The starting design is a 63-residue minibinder that lays two helices against an Xcc1710-like domain-containing protein from Woeseia. All structures and binding effects here are computed predictions, not experimental findings.

Target sequence: MKFTRDNHTHLSIRRIERGALTIGEETFTESIALTSDTLLRDWPELAVDQLDLNALQRLLDEKPEVIVLGTGWQHQFAPRELMFDLARRGIGLETMDTPAACRTFNILVGEGRRPAALLLID

Starting binder: DEDDEEEDRYFAFILRAKLERLERIIRYGGDDDDREQEFRNIMEELYEFIEEFERRRRRRRRQ

Here is the predicted structure of the unmutated complex.
């Protein structure tokens, strides 16, 4: 029987510090993306106002129901066109500063949702 | 026309997602400054989004 506890079989964001995130047992100082069971490494430096579907393809391949975009330690707005592009695919977009995105991702996973997060670290 | 109706549906989809975020902030929010800032941010985002929707619909009616 599969063991099921909060955070036992899911990736969760454990520590949030300016310029660094700890996911599971690993600390990241460069932008990182994840789902509940997949860590997506090696992201190029991305400006929030230049994000589009192509930039997010690796997340889209995970078939999330919602993308949580952490814009760094300052809140920034995602491009309007991106919101509509994702809506056309039935995918929600929630945009907030990266600390808030981490908290939101953990909440959504705990609720049994299927989020993907792109967490920009500036 | 048909493109306008489709755009309105996507606008509604996005609005629903923003309202779900607001509900989570209220449900899981505390009284600390970070949670209060999250609330203000989503409220501002909602107001701006709704105003943009109204402006687009108004322009379409004038054309």
């Amino acid at each position: 029987m599969k063991f099921t506890r909060d955070n036992h079989t899911h990736l969760s964001i454990r520590r949030i510090e300016r310029g660094a995130l700890t996911i599971g047992e690993e600390t990241f100082t460069e932008s990182i993306a994840l789902t509940s069971d997949t860590l997506l490494r090696d992201w190029p430096e991305l400006a929030v106002d230049q994000l589009d579907l192509n930039a997010l393809q690796r997340l889209l391949d995970e078939k999330p129901e919602v993308i949580v975009l952490g814009t760094g330690w300052q809140h920034q707005f995602a491009p309007r066109e991106l919101m509509f592009d994702l809506a056309r695919r039935g995918i929600g977009l929630e945009t907030m500063d990266t600390p808030a995105a981490c908290r939101t991702f953990n909440i959504l996973v705990g609720e049994g949702r299927r989020p993907a997060a792109l967490l920009l670290i500036d | 026309d048909e493109d306008d109706e489709e755009e309105d549906r996507y606008f509604a989809f996005i609005l629903r997602a923003k309202l779900e975020r607001l509900e989570r902030i209220i449900r899981y929010g505390g009284d600390d400054d970070d949670r209060e800032q999250e609330f203000r941010n989503i409220m501002e985002e909602l107001y701006e989004f709704i105003e943009e929707f109204e402006r687009r619909r108004r322009r379409r009616r004038r054309q």

Residues numbered 75 and above belong to the target, and the lower numbers used here belong to the binder. On helix 1, Y10, F13 and I14 cover a largely nonpolar target patch running from M83 to G92. R21 hydrogen-bonds to the strand backbone at T95, while E20 and R24 form salt bridges with R113 and E94, respectively. On helix 2, E38 pairs with R103, E45 rests against F77, and E52 pairs with R80.

Q: What does Y10L/E38Q, one substitution in each helix, do to the starting design?

A: Computed binding goes up, and this variant becomes the current lead. The smaller L10 keeps tyrosine's contacts with A87 and R88. Q38 gives up A100 and the R103 salt bridge for a hydrogen bond to D97. Binder D34, though close to acidic D97, now pairs with R103, and binder R35 no longer crowds that arginine. Relief of this repulsion may help, but neither substitution can be credited alone.

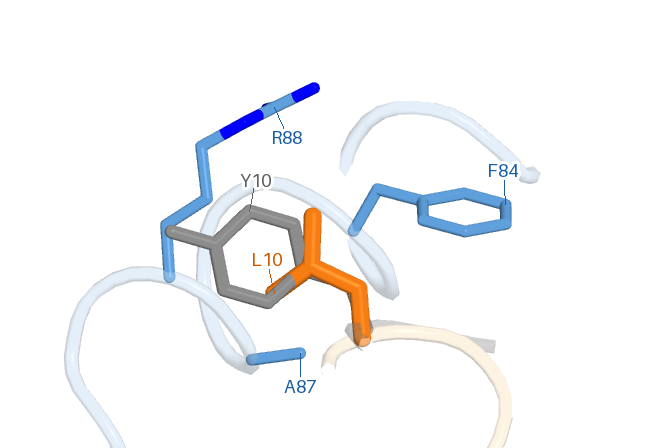
Y10L beside target F84, A87 and R88, with the old side chain gray, the new one orange and target residues blue. The close-ups each come from a single predicted structure, whose polar contacts are dashed; only those that persist from model to model count as bonds in the text.

Q: How does D34E/N41E, on helix 2, compare with the current lead?

A: It is predicted to be neutral and is not kept. The longer E34 still pairs with R103 while avoiding D97, and E41 lies against H75 as asparagine does. Binder Q38 loses its bond to D97, so small gains and losses may cancel.

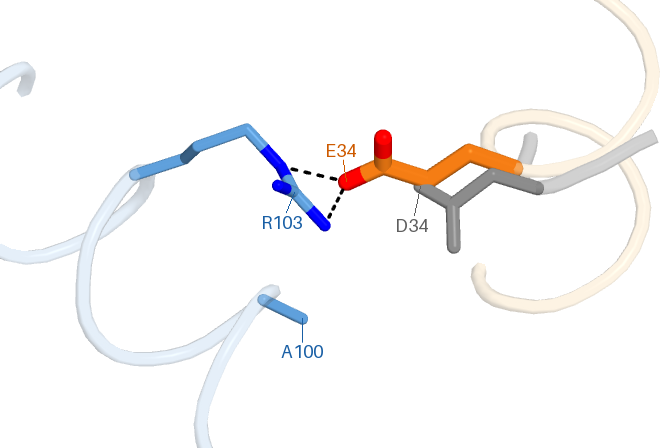
D34E with target A100 and R103.

Q: What happens with F11Y/R21Q/L46I?

A: This variant is a better predicted binder and becomes the current lead. On helix 1, Y11 stays against F84 and adds a hydrogen bond to R80. Q21 preserves arginine's contacts with E94 and M96 and its bond to the T95 backbone, so that role needs no positive charge. Position 46 has no consistent target contact either way. The new bond may contribute, but the three effects cannot be separated.

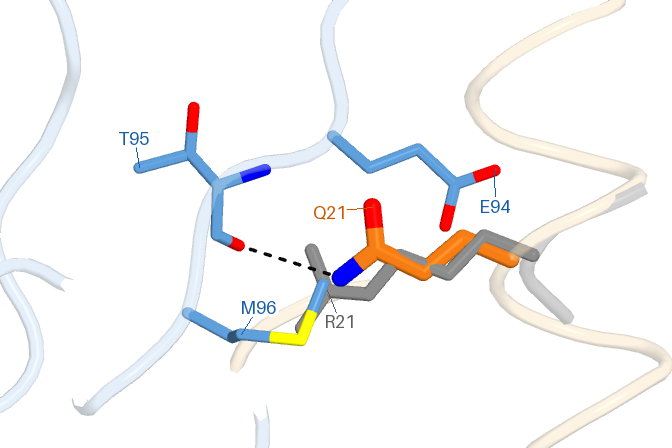
R21Q with target E94, T95 and M96.

Q: Does F13Y/E44R change predicted affinity?

A: Hardly, so the current lead stays. Y13 adds hydrogen bonds to the backbone of G90, I91 and G92, and R44 touches F77 just as glutamate does. The salt bridge from binder E20 to R113 is lost. The new bonds may only repay the cost of taking a hydroxyl out of water.

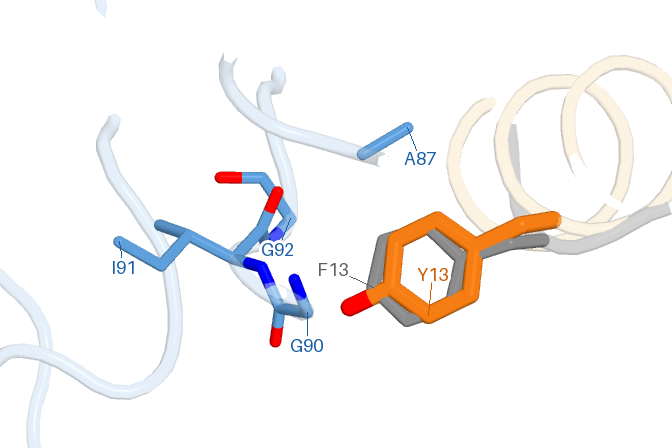
F13Y with target A87, G90, I91 and G92.

Q: What about F13Y/R24E/E52A?

A: It is strongly disfavored by the calculation, and no reliable bound arrangement emerges. R24E would put an acid beside target E94 in place of a salt bridge, and E52A removes the partner of R80. Since F13Y is tolerated in the previous variant, these charge changes are the likelier causes.

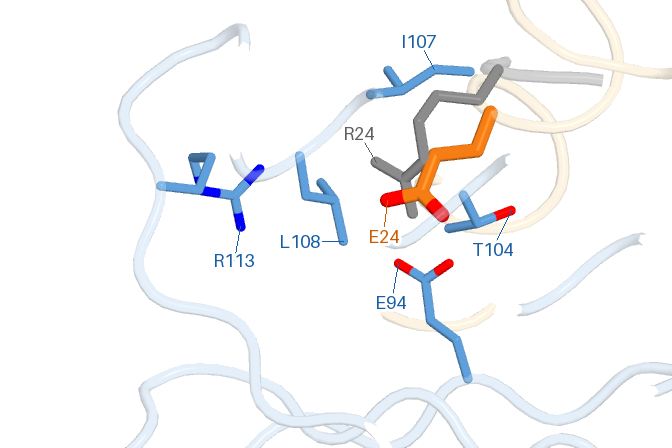
R24E overlaid on the current lead's pose, with target E94, L108 and R113.

Q: How does G29E/E48M fare?

A: Computed binding is about level, and neither substitution is kept. In the binder's loop, E29 makes a salt bridge to R103 where glycine has no lasting contact. M48 takes over glutamate's contact with F77. An exposed ion pair on a loop may simply be worth little.

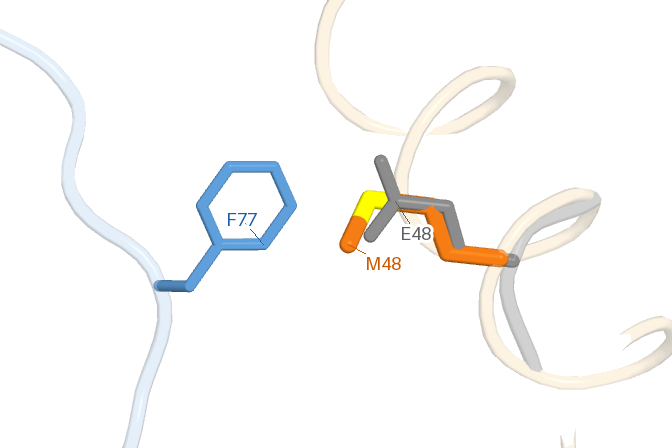
E48M with target F77.

Q: What is the effect of Q21H/E44K/E45W?

A: It is expected to reduce affinity. H21 still touches E94 and M96 but misses the T95 backbone bond. On helix 2, K44 leaves F77, and bulky W45 trades F77 and a hydrogen bond to H75 for contact with M83. A looser hold on both the target's strand and its loop probably contributes.

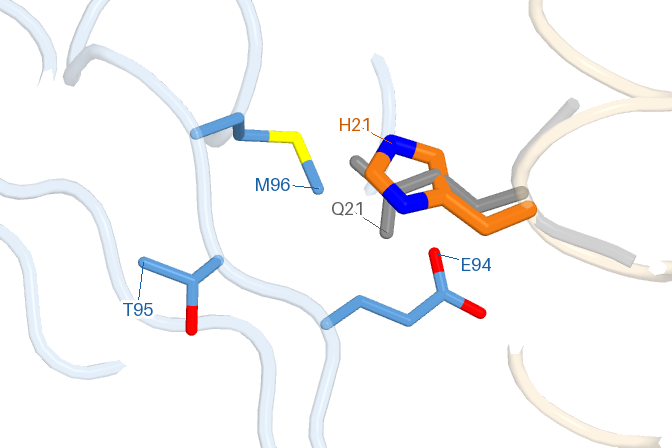
Q21H with target E94, T95 and M96.

Q: Where does Y28R/Q38Y/N41S take the design?

A: Computed binding goes down sharply. R28 exchanges tyrosine's packing against I107 for a position near the like-charged R103. Y38 leaves D97 and A100 for H75, while S41 contacts F77 instead of H75. Repulsion and lost contacts around the target's helix could together explain the drop.

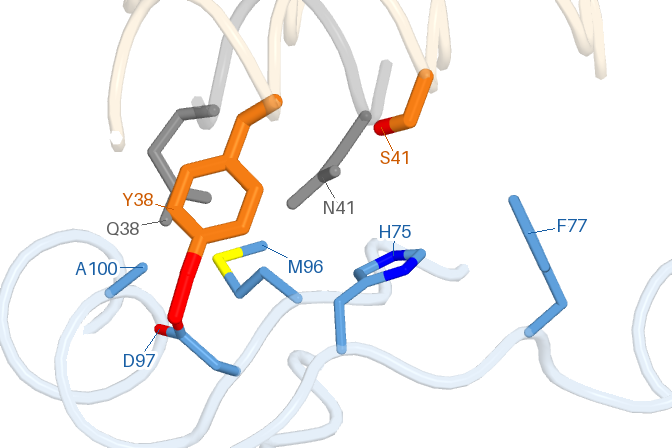
Q38Y/N41S with target H75, F77, D97 and A100.

Q: How does the calculation treat Q21L/E44G/F49M?

A: It disfavors the variant. L21 reaches T104 and L108, but a hydrocarbon side chain cannot hydrogen-bond to T95. G44 only grazes F77, and M49 keeps M83 but loses F84. New bonds from binder K18 to L93 and E94 apparently do not compensate.

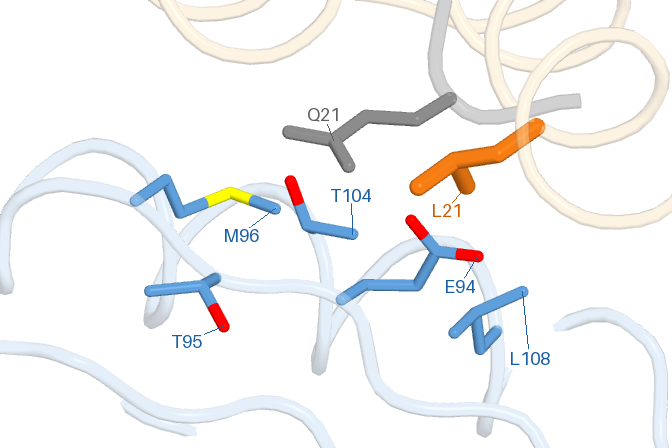
Q21L with target E94, T95, T104 and L108.

Q: What comes of R24K/E45Y?

A: The pair is predicted to be deleterious. K24 retains the E94 salt bridge and the L108 contact, whereas Y45 gains M83 but loses the hydrogen bond to H75. That points tentatively to position 45, although binder E20 and Q38 also lose their bonds to R113 and D97.

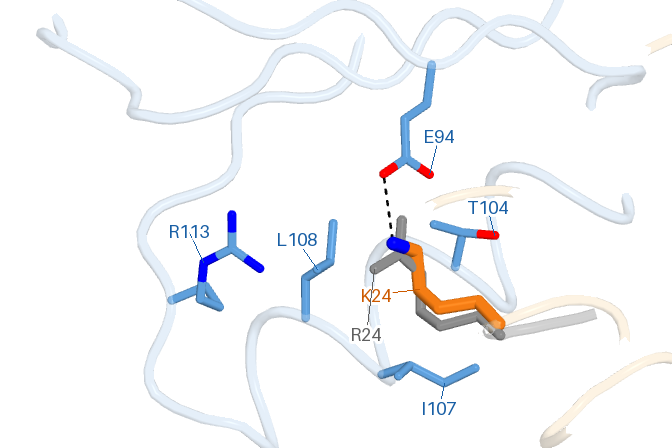
R24K with target E94, T104 and L108.

Q: And L10Y/R24M/E45L?

A: This is a much poorer predicted binder, which cannot be placed on the target with confidence. M24 lacks the charge to pair with E94, and the L45 side chain cannot hydrogen-bond to H75. Y10 merely restores the starting residue, so the polar losses seem the likelier explanation.

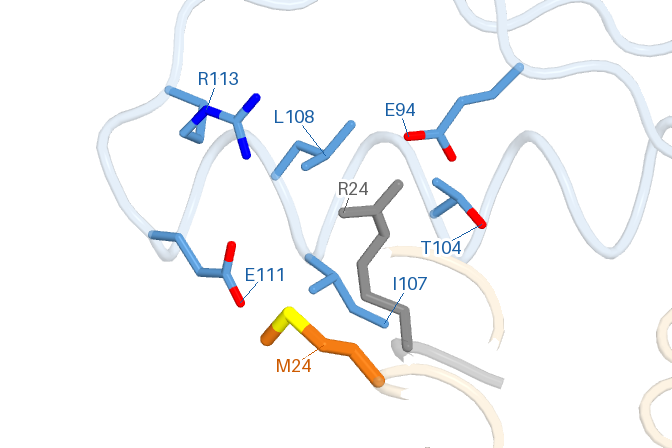
R24M overlaid on the current lead's pose, with target E94, L108 and R113.

Q: What does L10F/R24S do on helix 1?

A: It is expected to reduce affinity greatly, and the binding geometry becomes uncertain. Serine is uncharged and probably too short to replace arginine against E94 and L108. F10 adds bulk near F84, A87 and R88, but tyrosine fits there in the starting design, which casts more suspicion on S24.

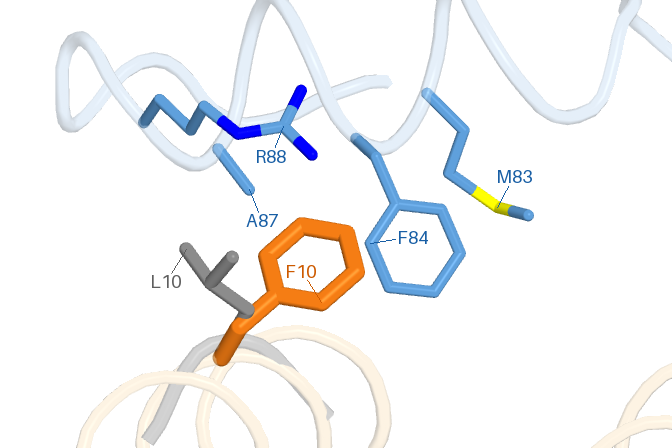
L10F overlaid on the current lead's pose, with target M83, F84, A87 and R88.

Q: How does E20Q/Q38D compare?

A: It is predicted to be neutral, leaving the current lead in place. Q20 sheds both an attraction to R113 and a repulsion from E94. D38 gains a salt bridge to R103 but faces D97 with a like charge instead of a hydrogen bond. Each exchange may roughly balance.

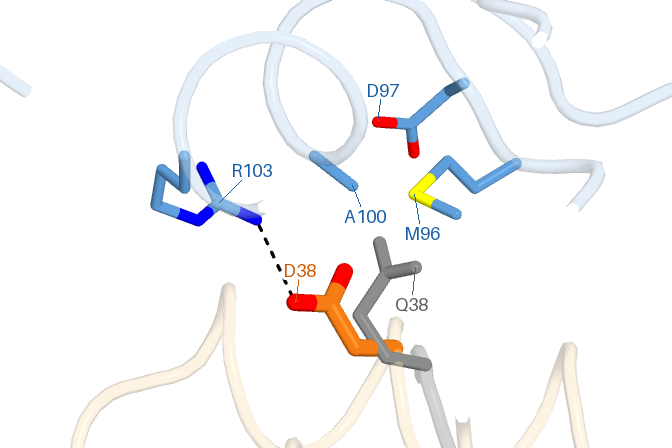
Q38D with target D97, A100 and R103.

Q: What follows from Q21H/F49Y/E52S?

A: Computed binding goes down. H21 again lacks the T95 bond, perhaps because its rigid ring cannot aim a donor as glutamine does. Y49 loses F84, and short S52 gives up the salt bridge to R80, so either helix could be responsible.

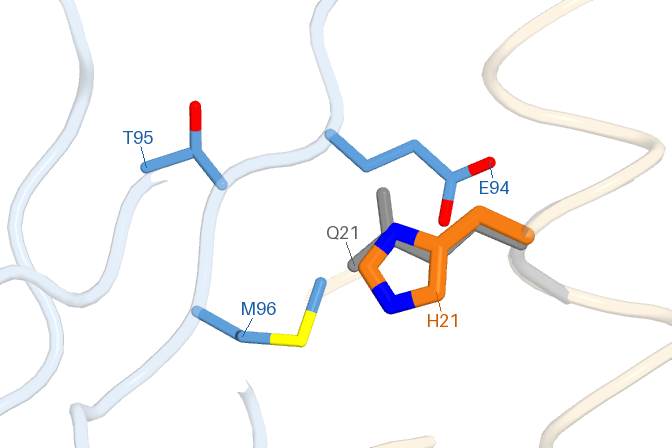
Q21H beside target E94, T95 and M96.

Q: What is the result of A17K/R24H/E48F?

A: Predicted affinity is essentially unchanged, and the variant is not adopted. H24 loses the E94 salt bridge and only brushes the target. K17 reaches G92, which alanine does not, but sits near positive R113, and F48 keeps the F77 contact. Arginine at 24 is thus replaceable in this combination, though the contacts do not explain why.

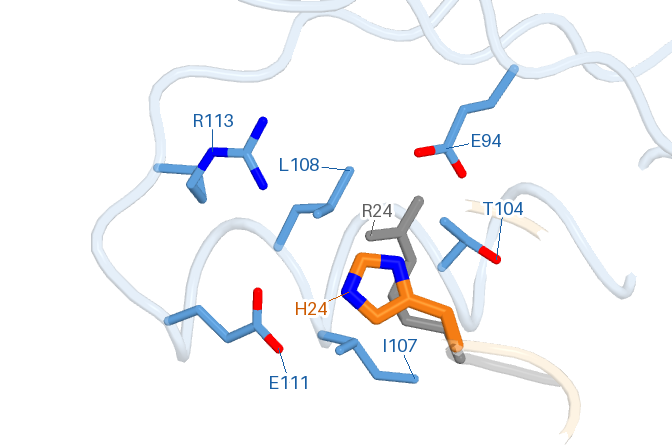
R24H with target E94, L108, E111 and R113.

Q: How does Y11W/Q21M perform?

A: It is a poorer predicted binder. W11 stays against F84 without bonding to R80, and M21 retains only E94, losing M96 and the T95 bond. Methionine is close to glutamine in size, which suggests that filling this space is not enough.

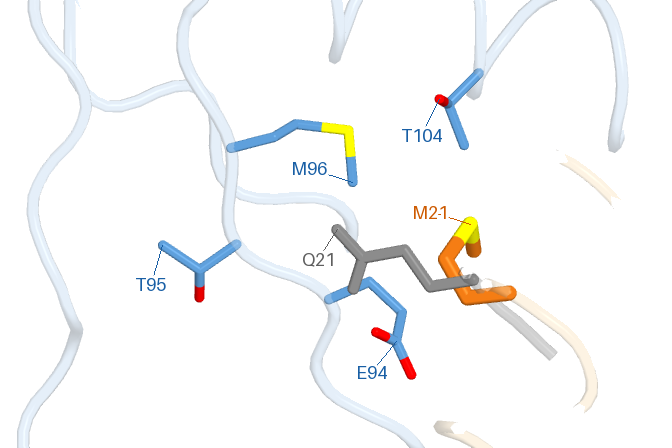
Q21M with target E94, T95, M96 and T104.

Q: What happens with F13G/Q21L/E44L?

A: The combination is predicted to be deleterious. G13 removes the ring that covers A87 and G90 through G92, and L21 again forfeits the T95 bond. L44 adds H75 to its F77 contact, but the binder shifts on the target, plausibly because helix 1 has lost anchoring points.

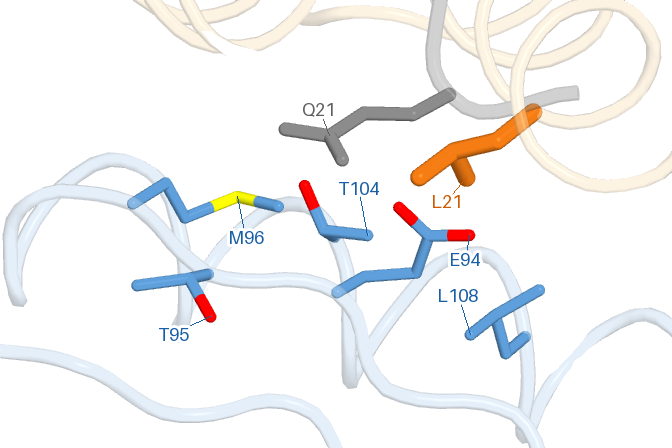
Q21L beside target E94, T95, M96 and T104.

Q: Does E20K/F49W alter the picture?

A: The calculation shows no clear preference, so the current lead stands. K20 makes no persistent contact, losing glutamate's pairing with R113. W49 keeps M83 and F84 and also reaches R80, while binder Y11 loses its bond to that arginine. The extra packing may offset the loss.

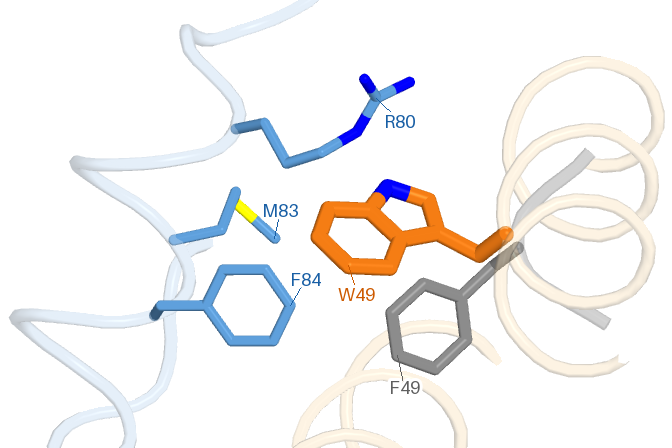
F49W with target R80, M83 and F84.

Q: What does Q21H/Q38K do?

A: It is disfavored by the calculation. H21 once more misses the T95 backbone. K38 forms a salt bridge with D97 but lies near positive R103, which switches partners from binder D34 to D32. Binder E45 also loses H75, so the missing backbone bond is a likely cause without being the only candidate.

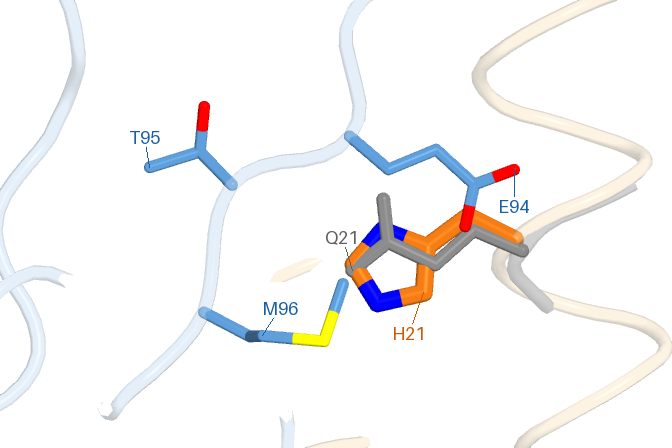
Q21H against target E94, T95 and M96.

The best design overall carries Y10L/F11Y/R21Q/E38Q/L46I. It is a far better predicted binder than the start, with a confidently modelled interface.

Final binder: DEDDEEEDRLYAFILRAKLEQLERIIRYGGDDDDREQQFRNIMEEIYEFIEEFERRRRRRRRQ

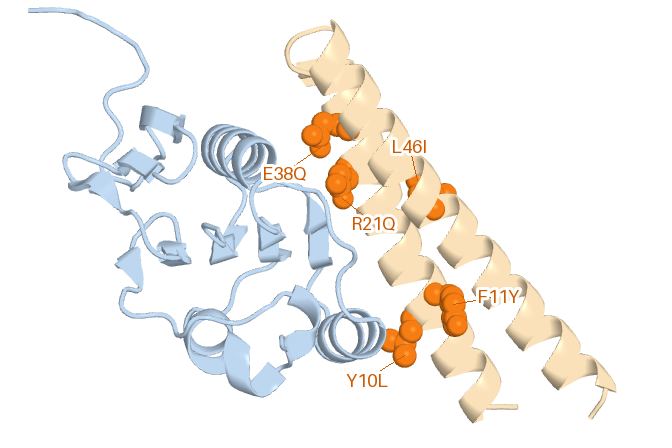
The final complex, with the target pale blue, the binder pale orange and side chains that differ from the start as orange spheres.

Against this target, the predictions favor a nonpolar patch flanked by well-placed polar groups. Binder L10, Y11, F13, I14 and F49 supply aliphatic and aromatic cover for the target surface from M83 to G92. Position 21 appears to need a side chain, such as glutamine, that hydrogen-bonds to the T95 backbone. Every variant with histidine, leucine or methionine there lowers computed binding, although each also carries other substitutions.

The predictions also favor keeping R24 against E94 and L108, Y28 against I107, E45 bonded to H75, and E52 paired with R80. Glutamine suits position 38, near the oppositely charged D97 and R103, and aspartate is tolerated there. Positions 20 and 48 accept varied side chains. Disfavored combinations include those with glutamate, methionine or serine at 24, large hydrophobic residues at 45, or new positive charges near target R103.